A nanobody against the G39P N-terminal domain protein of Phascolarctobacterium

Let us begin with the surface our binder covers: a mostly helical patch where leucines and a tyrosine lie among lysines, arginines and a glutamate. It belongs to the replicative helicase inhibitor G39P N-terminal domain-containing protein from Phascolarctobacterium, and our sequence may be just one domain of it. The binder is a nanobody of 126 residues. Every complex here is a model, and every binding outcome is predicted from those models rather than measured.

The target sequence: MLKPYQTIGRALALFKAAGLAVPAYGEEEKRRLLDVWVQRYGALDSELFLKCSERLASGQRFPRFYDMDAALREEERVRSRRKEAAMPLAASVPVDYEGNRKRLRQLIERLTVRR

The starting nanobody: QVQLVESGGGLVQPGGSLRLSCVASGFSFEDFTVFEEGWFRQAPGKEREGLSRISSFLGDSTSYSDSVKGRFTISRDNAKNTVYLQMNSLKPEDTAVYYCARALFVPWSLDSIDYWGQGTQVTVSS

Co-folded model of the target and the binder:
Amino acid sequence: MLKPYQTIGRALALFKAAGLAVPAYGEEEKRRLLDVWVQRYGALDSELFLKCSERLASGQRFPRFYDMDAALREEERVRSRRKEAAMPLAASVPVDYEGNRKRLRQLIERLTVRR
Amino acid sequence: QVQLVESGGGLVQPGGSLRLSCVASGFSFEDFTVFEEGWFRQAPGKEREGLSRISSFLGDSTSYSDSVKGRFTISRDNAKNTVYLQMNSLKPEDTAVYYCARALFVPWSLDSIDYWGQGTQVTVSS
């Protein structure tokens, strides 16, 4: 949690390094792109998110939320099947959207222009 | 732990030049792609003001304040994890403590800086 901007930023930079067209042309758009991705994915486990990011970097376009959501669902499905095989009953843990939104809001307030 | 250390300050005559360096330590290589680096200064009795920034996040960019544009040049050496500020045509008004800074790619302001150096004094005097 202390590094959601770093984790998400690394993924977006990976997509650019893989040659995918960045859907942001100016500094303002790039900052907004990072912000909205952090709002959506910043509370996720970094290892899970980055694994899916590496998979999507081999694709044909800069991932949209639809693409990342689908990759995350598939990876969670695979991991749940392995847990079910090791344990008779699987459980799921809800994403803490409220906690994530609060942490992101606090970080954004620290990073916004003071003047 | 993250640390920024400035060097290259000193006394110089008006019209002279100085090159400031900022060496970063405690960052991983991967972190370099998501941080912006830059320079601020603070003269006695004034608020700290932003001078320049450099970023390679999602494409290369630099920017300068109007007060230094055309005279100061920011650059970066990724292999040395070092940011430079080349200061030319120095004026007495440039006398200040100069600070290097790092922040995530967000609006570049005093409230958005995550890491500060300790500062280096630049004095421009006859």

Residues are numbered sequentially along each chain, with no antibody scheme. Each trial mutates the best design so far, which we call the baseline.

Trial 1. The E36S/F57V variant is predicted to bind the target less avidly than the baseline. In CDR2, F57 rests against the target's G9, L12 and L34, while E36 in CDR1 has no steady partner. The variant cannot be placed with confidence. Valine is plausibly too short to cover that nonpolar patch, though we cannot separate the two mutations.

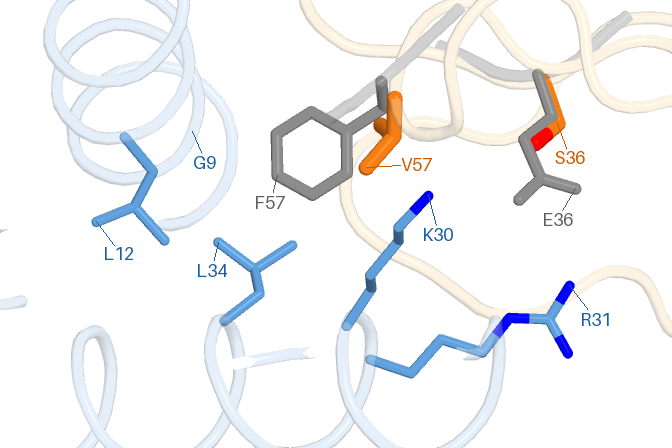
E36S/F57V is laid onto the baseline's pose near target G9, L12 and L34, with old side chains gray, new ones orange and target residues blue. These views use one predicted model apiece and draw its polar contacts as dashes; the discussion ignores those that don't recur across predictions.

Trial 2. For F35L, predicted affinity is diminished versus the baseline. This CDR1 phenylalanine lies against target Q6, and we have no reliable pose for the leucine. Both are hydrophobic, so the size or flat face of the ring may be what counts.

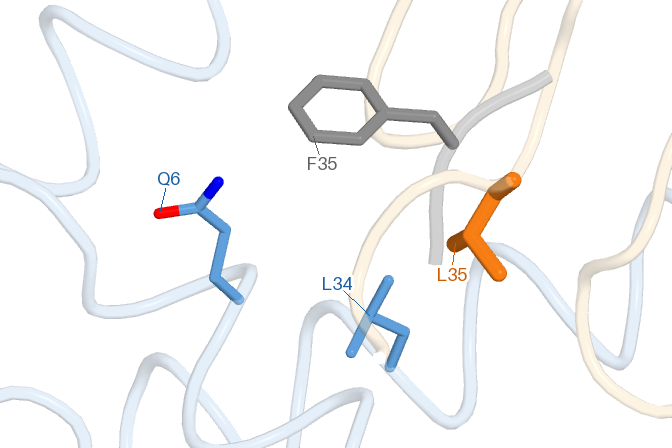
F35L is laid onto the baseline's pose beside target Q6 and L34.

Trial 3. If L58P is engineered into this binder, the target is expected to find it a looser partner. L58, in CDR2, nestles among target L12, K16, V22 and K30, with a backbone hydrogen bond to K30. The variant's pose is uncertain, but proline has less reach and constrains the backbone, so it could disturb both kinds of contact.

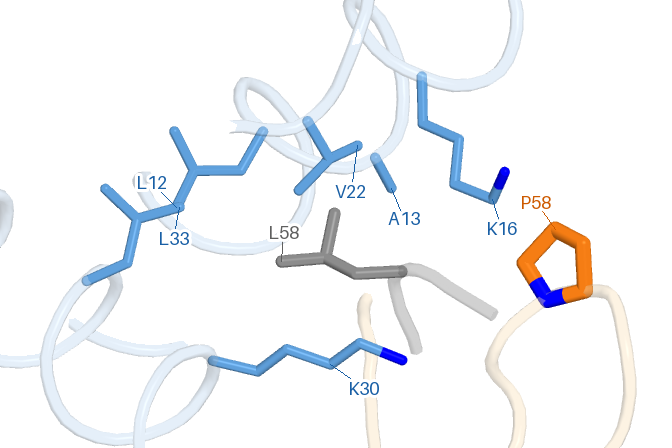
L58P is laid onto the baseline's pose among target L12, K16, V22 and K30.

Trial 4. The V34L/F105E variant is predicted to bind less avidly than the baseline. V34 in CDR1 meets target G9 and R10, and F105 in CDR3 lies across target E27, K30 and R31. No dependable pose emerges. Glutamate gives up the ring and may bring a like charge near E27, while leucine may crowd its site; either could be responsible.

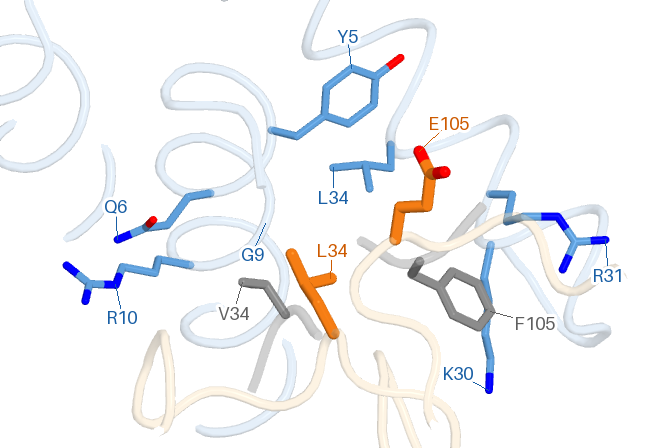
V34L/F105E is shown with target G9, R10, K30 and R31.

Trial 5. With G59F, computed affinity falls below the baseline's. G59 in CDR2 only grazes target K16 and K30, and the variant has no trustworthy placement. The contacts leave the loss unexplained, although the loop may need glycine's flexibility.

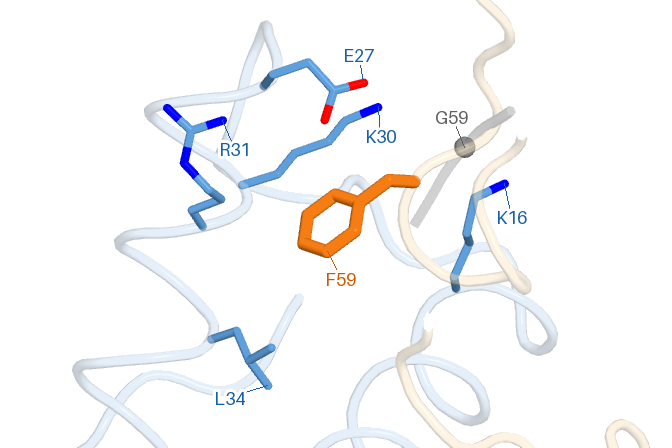
G59F is shown with target K16, E27 and K30.

Trial 6. Put F105Y/V106G/P107S into CDR3, and the target is expected to find a tighter partner. Y105 keeps the ring's contacts, adding a hydrogen bond to target E27 and a backbone one to R31. G106 gives up valine's contact with target Y5 and its backbone bond to R31, while S107 hydrogen-bonds to R31, which proline hardly reaches. The pose shifts, and binder V34 trades target R10 for L34. We cannot yet credit any one mutation, and all three go into the baseline.

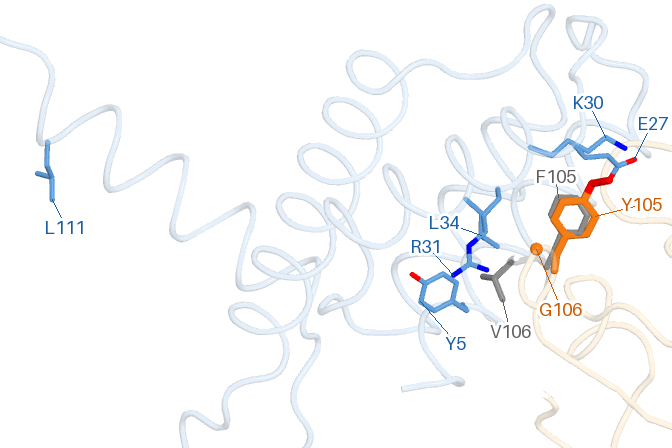
F105Y and V106G are shown with target Y5, E27, K30 and R31.

Trial 7. The S107P variant is predicted to bind less avidly than the new baseline. Restoring proline removes the serine's hydrogen bond to target R31, and binder Y105 loses its backbone bond to that same arginine. This single change suggests that serine contributes in its own right, perhaps both by bonding and by letting the loop settle. We keep S107.

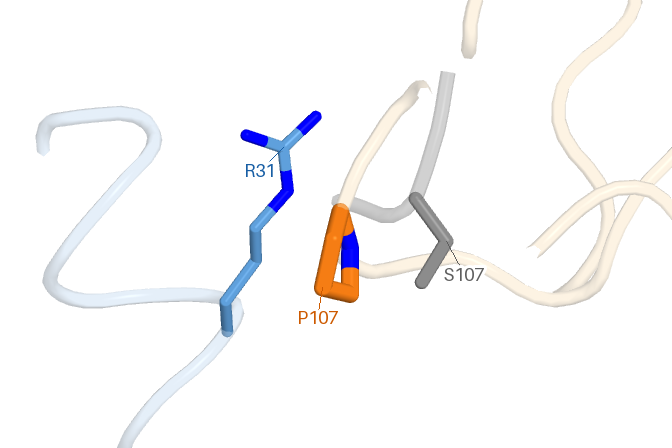
S107P is shown beside target R31.

Trial 8. For F32L/L58K, predicted affinity is greatly diminished versus the baseline. F32 in CDR1 has no consistent contact, whereas L58 sits against target L12 and K30. We lack a reliable new pose, but lysine would bring positive charge to a nonpolar spot flanked by target K16 and K30. That is a plausible cause, though F32L may share the blame.

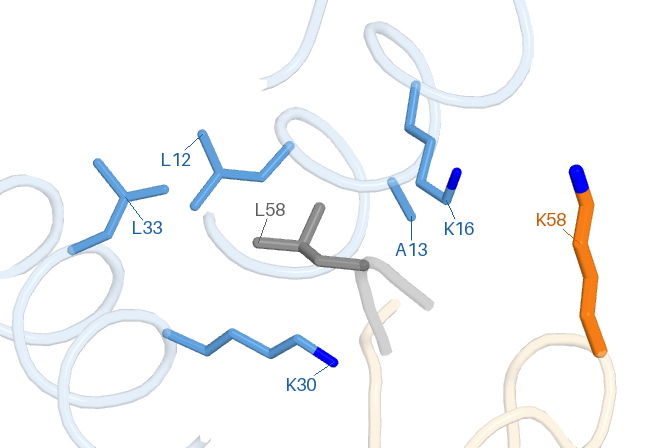
L58K is laid onto the baseline's pose near target L12, K16 and K30.

Trial 9. If Y105F is engineered into this binder, the target is expected to find it a far tighter partner. The hydrogen bond to target E27 goes, but the ring still covers E27, K30 and R31, and the backbone bond to R31 survives. In CDR2, L58 regains target V22, while F57 and G59 lose backbone bonds to target K30. Perhaps the hydroxyl costs more to strip of water than its bond repays. F105 joins G106 and S107 in the baseline.

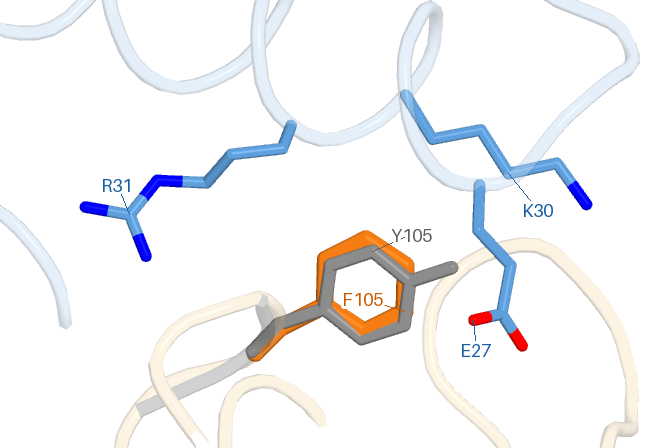
Y105F is shown with target E27, K30 and R31.

Trial 10. The G59F variant, made on this newer baseline, is predicted to bind far less avidly. Where glycine makes only glancing contact, phenylalanine meets target V22, A24 and K30 and forms a backbone bond to K30. Over in CDR1, however, D31 and F35 let go of target Q6, and V34 leaves target L34. The local gain appears to come at the expense of the fit elsewhere.

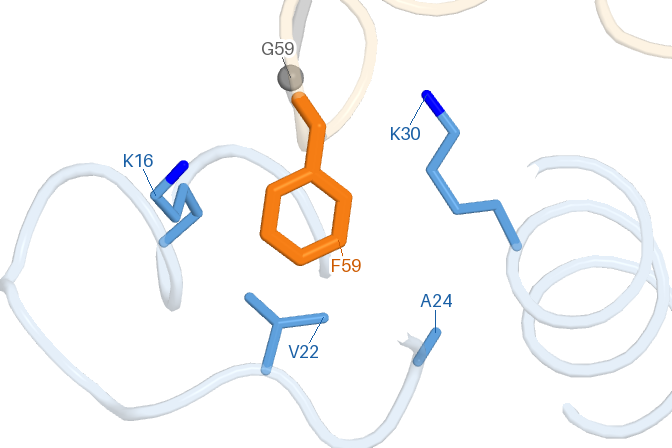
G59F is shown with target K16, V22, A24 and K30.

Trial 11. With G106Q/S107Y, computed affinity drops far below the baseline's. Q106 reaches target Y5 and R31 and hydrogen-bonds to target D35, much more than glycine does. Y107 leans on Y5 but loses serine's bond to R31. The pose shifts, and binder F105 also loses its backbone bond to R31. Those two bonds seem to be worth more than the added bulk, although neither mutation is tested alone.

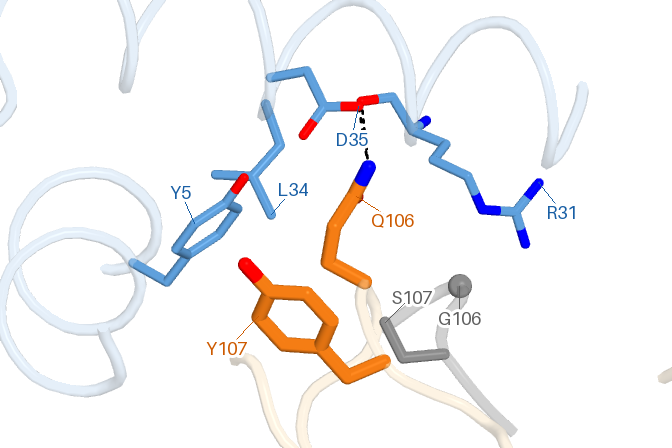
G106Q/S107Y is shown with target Y5, R31 and D35.

Trial 12. Put F32D/R53K into the binder, and the target is expected to find a tighter partner. K53 in CDR2 keeps the salt bridge that arginine makes with target E27. D32 brushes target Q6 and R10, where phenylalanine has no steady contact, and a few contacts elsewhere disappear. The contacts do not readily explain the gain; an acidic residue near R10 may help. Both mutations enter the baseline, with the credit unresolved.

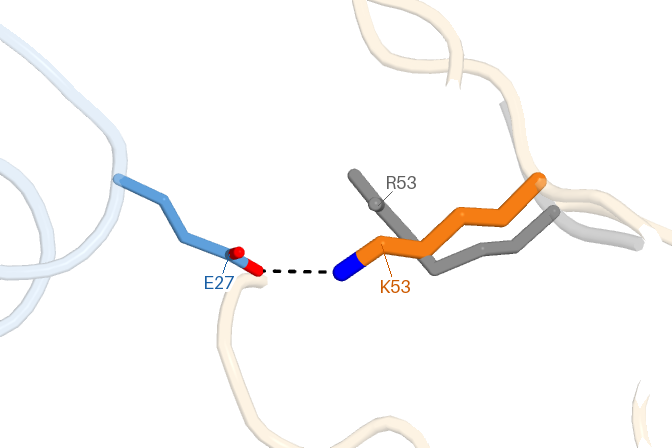
R53K is shown beside target E27.

Trial 13. The F105V variant is predicted to bind less avidly than the baseline. Valine preserves the backbone bond to target R31 but loses the side-chain contacts with E27, K30 and R31. Charged residues have nonpolar stems, and a broad ring probably covers them in a way that a short branch cannot.

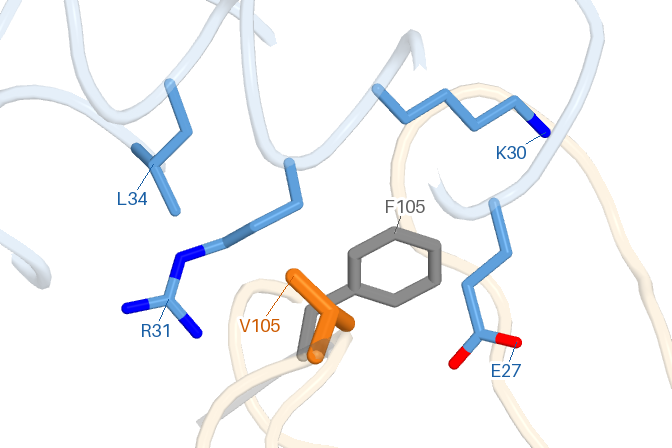
F105V is shown with target E27, K30, R31 and L34.

Trial 14. For D32H/L104F, predicted affinity is sharply diminished versus the baseline. H32 loses aspartate's light touch on target Q6 and R10. In CDR3, L104 rests on target L2 and Y5; phenylalanine keeps Y5 but exchanges L2 for Q6 and L34. Meanwhile binder V34 loses target L34, F35 loses Q6, and S107 loses its bond to R31. The larger ring may displace its neighbours, though D32H could contribute too.

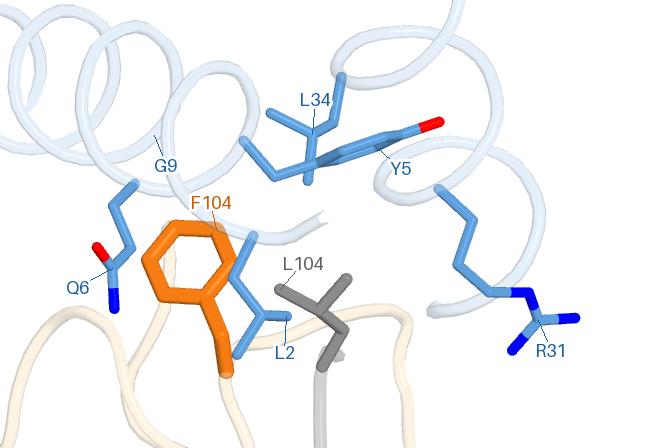
L104F is shown with target L2, Y5, Q6 and L34.

Trial 15. If T33Y/K53R/L104D is engineered into this binder, the target is expected to find it a far looser partner. In the baseline, T33 of CDR1 just skims target A13, K53 pairs with target E27, and L104 covers target L2 and Y5. The variant cannot be positioned reliably. Arginine makes that salt bridge in earlier designs, so suspicion falls more on charge at 104 or bulk at 33, with neither isolated.

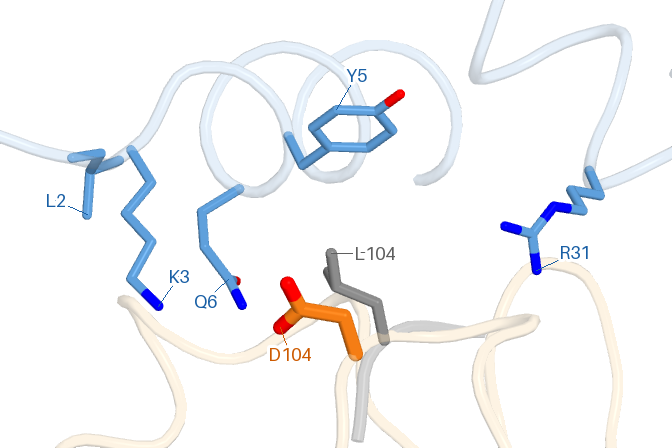
L104D is shown with target L2, K3, Y5 and Q6.

The best design overall is the one from trial 12. It carries F32D/R53K/V106G/P107S, has a confidently modelled interface, and is predicted to bind far better than the start.

Its sequence: QVQLVESGGGLVQPGGSLRLSCVASGFSFEDDTVFEEGWFRQAPGKEREGLSKISSFLGDSTSYSDSVKGRFTISRDNAKNTVYLQMNSLKPEDTAVYYCARALFGSWSLDSIDYWGQGTQVTVSS

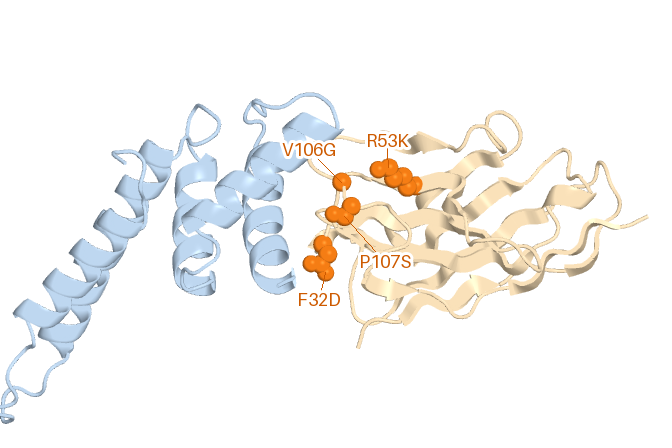
The whole final complex is shown with the target pale blue, the binder pale orange and the side chains that differ from the start as orange spheres.

So what does this target want? The predictions favor a nonpolar CDR2, with F57 over target G9, L12 and L34, and L58 against target L12, V22 and K30, along with a positive residue at 53 to pair with target E27. In CDR1, they favor keeping V34 and the ring of F35 near target Q6. In CDR3, they favor leucine at 104 on target L2 and Y5, phenylalanine over tyrosine or valine at 105, and the small G106 and S107, with the serine hydrogen-bonding to target R31.

They disfavor proline at binder positions 58 and 107 and phenylalanine at 59. Less certainly, since these mutations come in combinations, they disfavor charge at 58, 104 or 105, a smaller residue at 57, and extra bulk at 104, 106 or 107. On this surface, judge any new contact by what it costs the rest of the interface.